# Antibody mutations at the surface of a FeoA-like domain

A surface that mixes acidic, basic and nonpolar side chains poses a chemical problem: a binder must cover the nonpolar groups without burying the neighbouring charges unpaired. An antibody Fv faced this problem on the helices and strands of a ferrous iron transporter FeoA-like domain-containing protein. All structures and binding outcomes were computed rather than measured.

Target sequence: MKTLGDVAVGDSSVIVKLHGTGALRRHLMDMGLIKGTAFKVVKVAPLGDPVQITVRGYELSIRKEEAAIVEVE

Starting Fv: VH: QVQLVESGGGSVQPGRSLRLSCEASGFTFSHYAMHWVRQPPGKGLEWVSSIWVAFGRTAYADSVKGRFTISRDNARNSLYLQMNSLRLEDTAFYYCAKNKRPGSASDFDFDYWGQGTLVTVSS VL: QSVLTQPPSASGTPGQRVTISCSGSSSIIGDGYVYWYQQLPGTAPKLLIYRNNKRPSGVPDRFSGSRSGTSASLAISGLRSEDEADYYCAAELSDSSYILVFGTGTKVTVL

Binder residues carry H: (heavy chain) or L: (light chain) and are numbered sequentially along each chain; target residues have no prefix. Each mutant was compared with the parent sequence, the best design up to that point.

## H:Phe55 to Trp and L:Asp31 to Tyr

Once these mutations were introduced, the Fv became a far weaker predicted binder, and both were dropped. H:Phe55 had only grazed Tyr58, whereas L:Asp31 in CDR-L1 had formed a salt bridge with Arg26. Removing that charge may have mattered, but the mutant could not be placed reliably on the target.

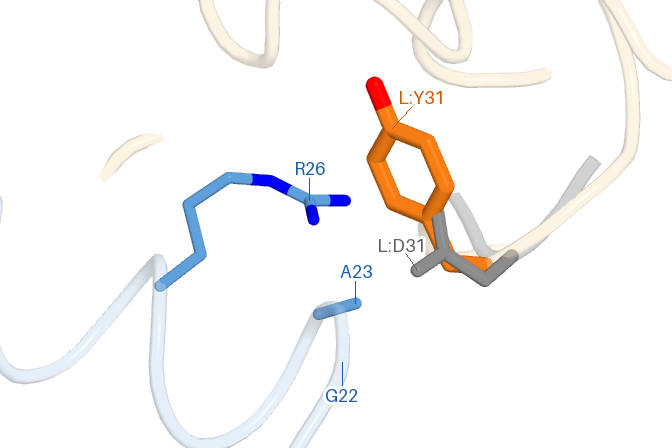
L:Asp31 to Tyr, laid onto the parent pose near Gly22, Ala23 and Arg26, with the old side chain gray, the new one orange and target residues blue. Each close-up shows one of several predicted models, with close polar atoms joined by dashes; only those that persist from model to model count as bonds in the text.

## L:Arg51 to Thr

When the binder took on this CDR-L2 mutation, its predicted engagement was enhanced, and the mutant became the parent sequence. Arginine had hydrogen-bonded to His27 and paired with Glu65 and Glu66; threonine merely brushed Arg63. However, H:Asp107 gained a salt bridge with Arg63, suggesting that removing a bulky cation eased this pairing.

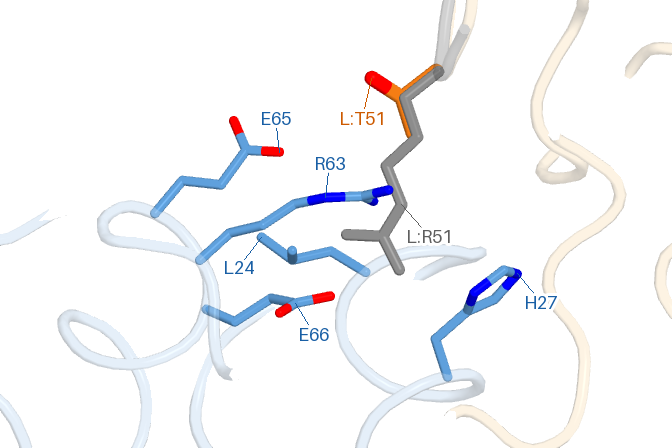
L:Arg51 to Thr, with His27, Arg63, Glu65 and Glu66.

## H:Ala54 to Pro and L:Tyr33 to Phe

In this mutant, modelled recognition of the target was better, and both mutations were kept. Proline in CDR-H2 rested against Tyr58 as alanine had, while L:Phe33 added Leu24 to the existing contacts with Ala23 and His27. A stiffer loop or a less polar ring could each have helped.

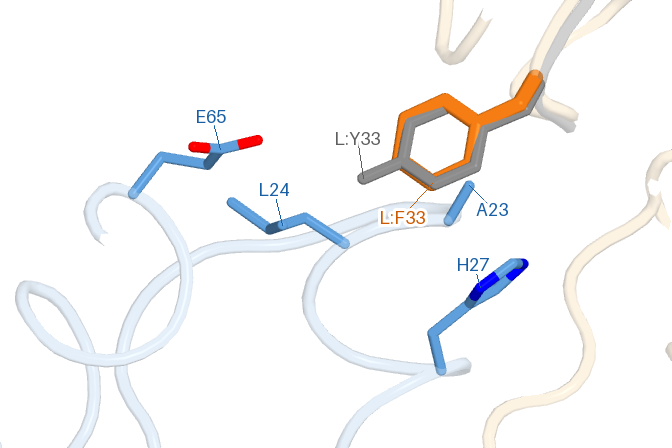
L:Tyr33 to Phe, with Ala23, Leu24, His27 and Glu65.

## H:Gly103 to Tyr

The predicted interaction suffered with this CDR-H3 mutation, which was not kept. Where glycine had skimmed Glu59 and Leu60, tyrosine packed against both and Gln52, and formed a backbone hydrogen bond with Ser61. The pose shifted, however, separating H:Pro102 from Ser61 and H:Ser106 from Asp30, losses that may have outweighed the gains.

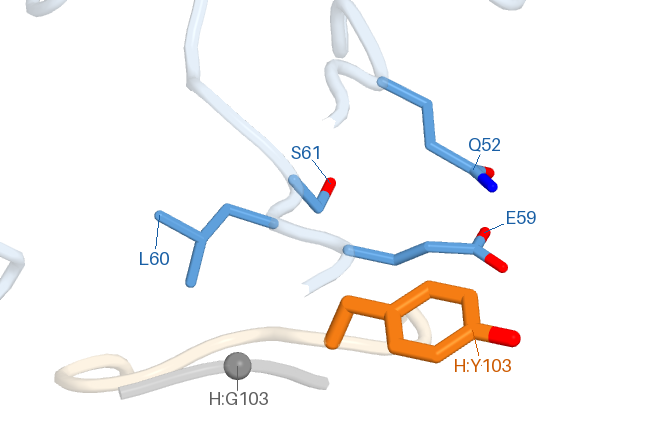
H:Gly103 to Tyr, with Gln52, Glu59, Leu60 and Ser61.

## H:Asp107 to Glu and L:Leu93 to Val

For this mutant, computed affinity declined sharply, and the parent sequence stood. H:Asp107 had hydrogen-bonded to His27 and paired with Arg63, while L:Leu93 had no consistent target contact. The longer acid may have fitted poorly, but no credible complex emerged to show this.

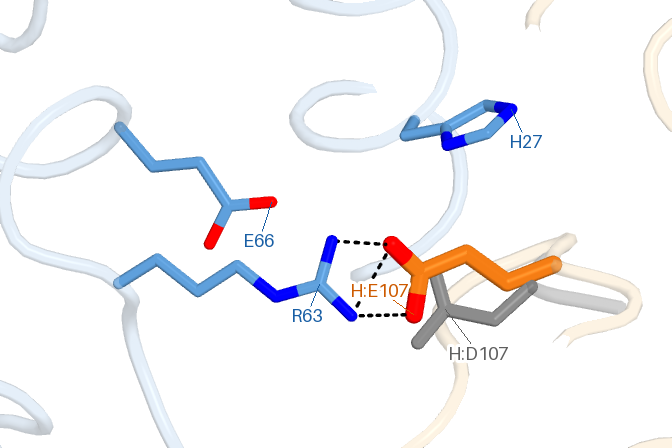
H:Asp107 to Glu, with His27, Arg63 and Glu66.

## H:Arg101 to Tyr

With this CDR-H3 mutation, the Fv became a weaker predicted binder, so arginine stayed. Tyrosine lay against Pro50 and Arg63, removing a positive charge beside Arg63 but giving up a salt bridge with Glu66 and a hydrogen bond to the Ser61 backbone. In the shifted pose, H:Phe55 reached Met31 and H:Arg57 replaced H:Ser106 at Asp30, apparently without making up the loss.

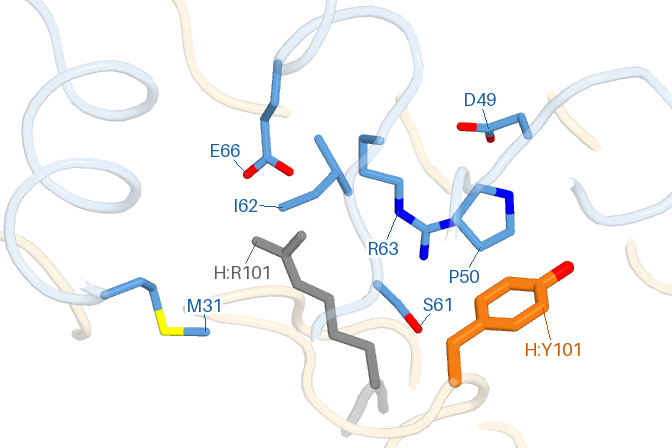
H:Arg101 to Tyr, with Pro50, Ser61, Arg63 and Glu66.

## H:Ser106 to Leu and L:Asp31 to Trp

When the binder took on this pair, its expected engagement was severely impaired, and neither mutation was kept. H:Ser106 had hydrogen-bonded to Asp30 and, through its backbone, His27; L:Asp31 had contacted Gly22, Ala23 and Arg26. Large nonpolar groups probably suited these polar contacts badly, although no dependable pose was obtained.

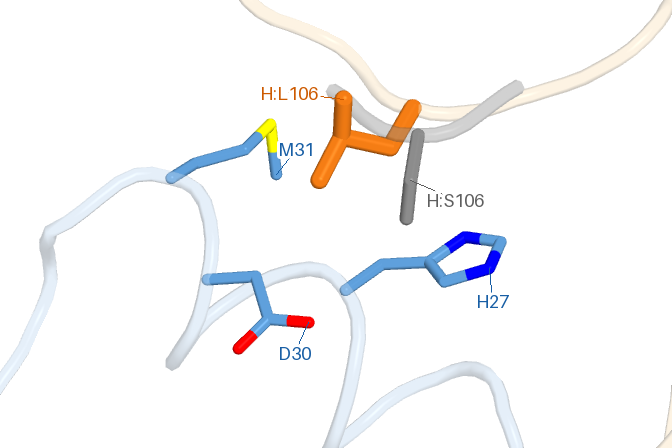
H:Ser106 to Leu, with His27, Asp30 and Met31.

## H:Asp107 to Glu and L:Tyr50 to Phe

The modelled interaction suffered, leaving the parent sequence unchanged. Glutamate kept the Arg63 salt bridge but lost the His27 hydrogen bond and approached Glu66, so its extra length may have brought repulsion. At framework position L:50, either ring packed against Arg63.

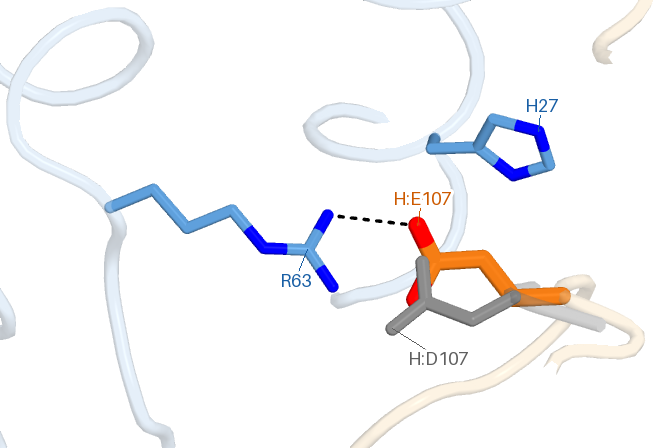
H:Asp107 to Glu, with His27 and Arg63.

## L:Tyr50 to Leu and L:Tyr98 to His

Predicted affinity improved for this mutant, which became the parent sequence. Both smaller side chains loosened their contacts, L:Leu50 with Arg63 and L:His98 in CDR-L3 with Asp30. These changes did not explain the gain, though a new salt bridge between L:Lys54 and Asp49 may have contributed.

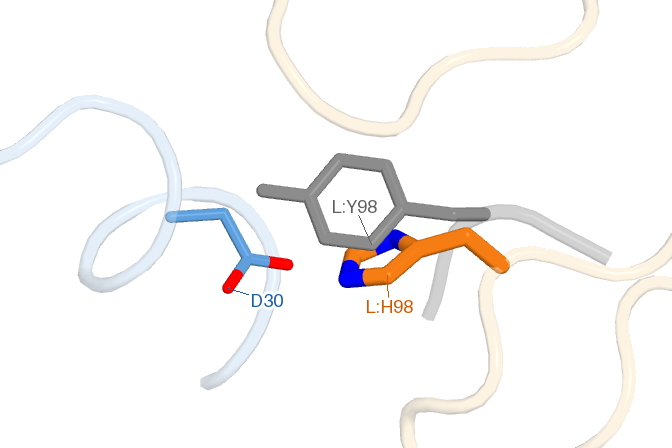
L:Tyr98 to His, with Asp30.

## H:Gly103 to Tyr and L:Leu50 to Tyr

Once both tyrosines were introduced, the Fv was predicted to bind more weakly, and neither was retained. H:Tyr103 covered Glu59 and Leu60 and hydrogen-bonded to Glu59 and the Ser61 backbone, while L:Tyr50 restored packing against Arg63. H:Arg101 lost its packing against Ser61, a possible cost of the added bulk.

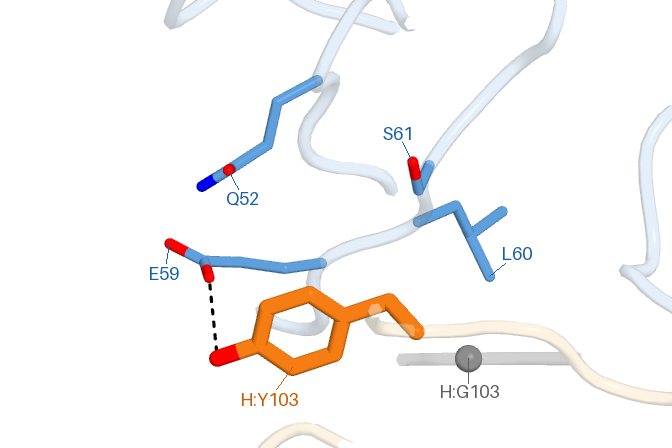
H:Gly103 to Tyr, beside Gln52, Glu59, Leu60 and Ser61.

## H:Gly103 to Tyr with L:Leu50 unchanged

When the binder took on this mutation alone, predicted engagement was impaired, and glycine stayed. Tyrosine again packed against Glu59 and Leu60, while L:Glu92 lost its packing against His27. The cause remained unclear, but the penalty did not require L:Tyr50.

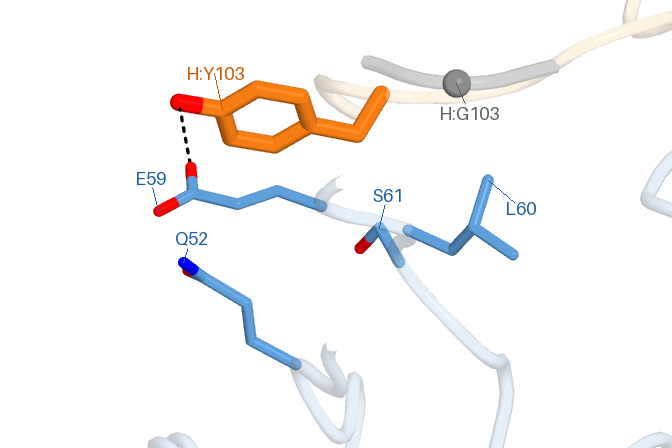
H:Gly103 to Tyr, near Gln52, Glu59, Leu60 and Ser61.

## L:Tyr35 to Asn, L:Lys54 to Leu and L:Ser96 to Asp

In this mutant, computed recognition was far poorer, and all three were discarded. Leucine forfeited the lysine's salt bridges with Asp49 and Glu65, and asparagine lost a glancing contact with His27. L:Asp96 packed against Arg26 but sat near the like-charged Asp30. Poorer charge matching plausibly contributed, as did the loss of H:Ser106 contacts with His27.

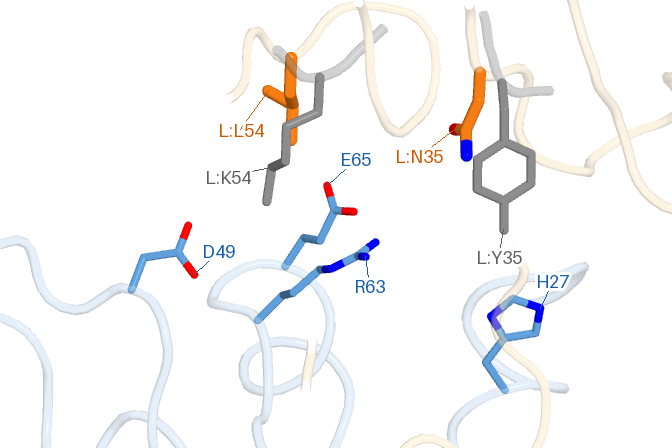
L:Lys54 to Leu and L:Tyr35 to Asn, with His27, Asp49, Arg63 and Glu65.

## H:Pro102 to Gly, L:Asp31 to Ala and L:Ser96 to Arg

The predicted interaction suffered greatly, and the parent sequence stood. Proline had rested against Ser61, L:Asp31 had paired with Arg26, and L:Ser96 had grazed that arginine. A looser CDR-H3 and more positive charge near Arg26 were possible causes, but the mutant had no reliable pose.

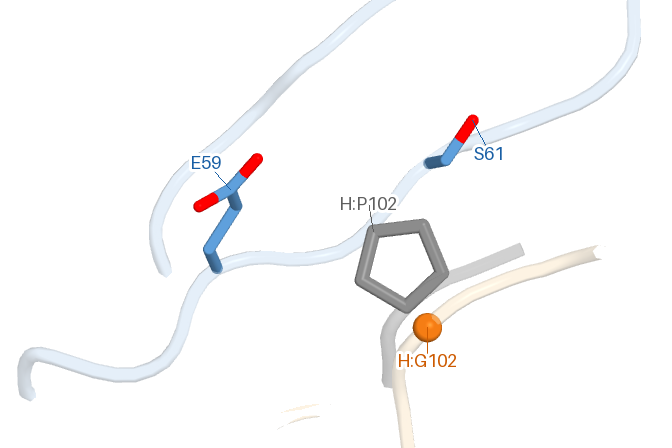
H:Pro102 to Gly, laid onto the parent pose near Glu59 and Ser61.

## H:Asp107 to Asn and L:Lys54 to Asn

For this mutant, expected affinity declined steeply, and both mutations were dropped. No trustworthy complex was obtained. Neutral amides could not reproduce the salt bridges from H:Asp107 to Arg63 or from L:Lys54 to Asp49 and Glu65, and either loss might have been responsible.

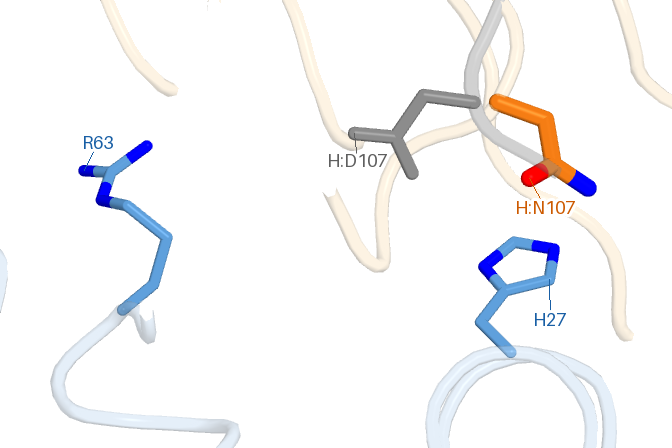
H:Asp107 to Asn, with His27 and Arg63.

## H:Pro54 to Ala, H:Lys100 to Arg and L:Leu50 to Tyr

With these mutations, the Fv became a far weaker predicted binder, and none was kept. H:Ala54 lost contact with Tyr58, and L:Tyr50, like leucine, only brushed Arg63. Unlike lysine, H:Arg100 came close to Arg63, whose salt bridges with H:Asp107 and H:Asp109 disappeared, suggesting that the cation disturbed this acidic cluster.

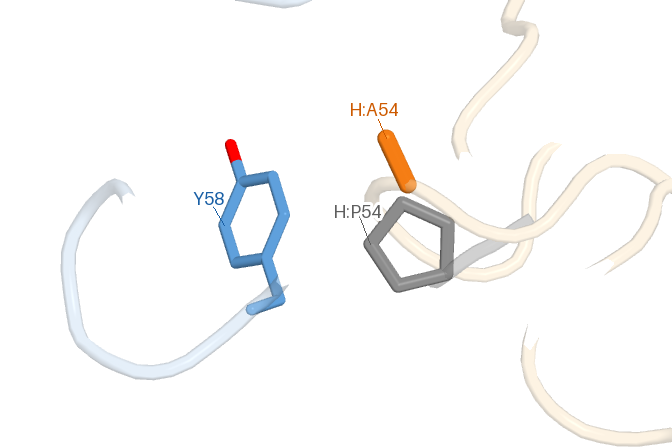
H:Pro54 to Ala, with Tyr58.

## H:Arg101 to Tyr, H:Gly103 to Tyr and L:His98 to Tyr

When the binder took on all three tyrosines, predicted engagement was enhanced, and they were retained. H:Tyr101 gave up the Glu66 salt bridge and lay against Pro50 and Arg63. H:Tyr103 covered Glu59 and Leu60 and bonded backbone to backbone with Ser61. L:Tyr98 replaced a faint Asp30 contact with a hydrogen bond and packing against His27 and Asp30.

The pose shifted, bringing H:Pro54 onto Leu60, H:Phe55 onto Met31 and H:Arg57 onto Asp30. Each heavy-chain tyrosine had been unfavorable alone, so the combination may have supported an arrangement that neither could stabilize separately.

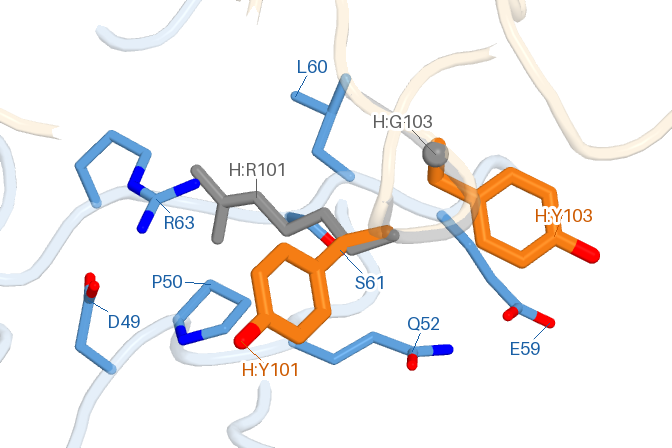
H:Arg101 to Tyr and H:Gly103 to Tyr, with the old binder laid onto the new pose near Pro50, Glu59, Leu60, Ser61 and Arg63.

## The resulting design and the site's preferences

This last mutant was the best overall, with a confidently modelled interface and far better predicted binding than the starting Fv. It differed from the start by H:Pro54, H:Tyr101, H:Tyr103, L:Phe33, L:Leu50 and L:Thr51.

Final Fv: VH: QVQLVESGGGSVQPGRSLRLSCEASGFTFSHYAMHWVRQPPGKGLEWVSSIWVPFGRTAYADSVKGRFTISRDNARNSLYLQMNSLRLEDTAFYYCAKNKYPYSASDFDFDYWGQGTLVTVSS VL: QSVLTQPPSASGTPGQRVTISCSGSSSIIGDGFVYWYQQLPGTAPKLLILTNNKRPSGVPDRFSGSRSGTSASLAISGLRSEDEADYYCAAELSDSSYILVFGTGTKVTVL

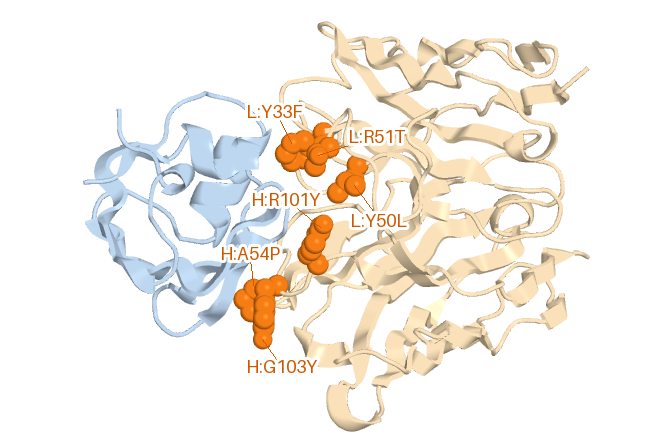
The final complex, with the target pale blue, the binder pale orange and side chains that differ from the start as orange spheres.

The predictions favored matched charges: aspartates at H:107 and H:109 facing Arg63, L:Lys54 between Asp49 and Glu65, and H:Arg57 at Asp30. Along the helix, they favored polar groups, with L:Asp31 bonding to the Ala23 and Leu24 backbone, H:Ser106 and L:Glu92 to His27, and L:Tyr98 to Asp30. Rings covered the nonpolar patches: L:Phe33 at Leu24, H:Tyr101 at Pro50, and H:Pro54, H:Phe55 and H:Tyr103 across Met31, Tyr58 and Leu60.

They disfavored arginine at L:51 and either CDR-H3 tyrosine on its own. On the weaker evidence of combined mutations, they also argued against lengthening or neutralizing H:Asp107, removing the charge of L:Asp31 or L:Lys54, enlarging H:Ser106, and placing arginine at H:100 beside Arg63.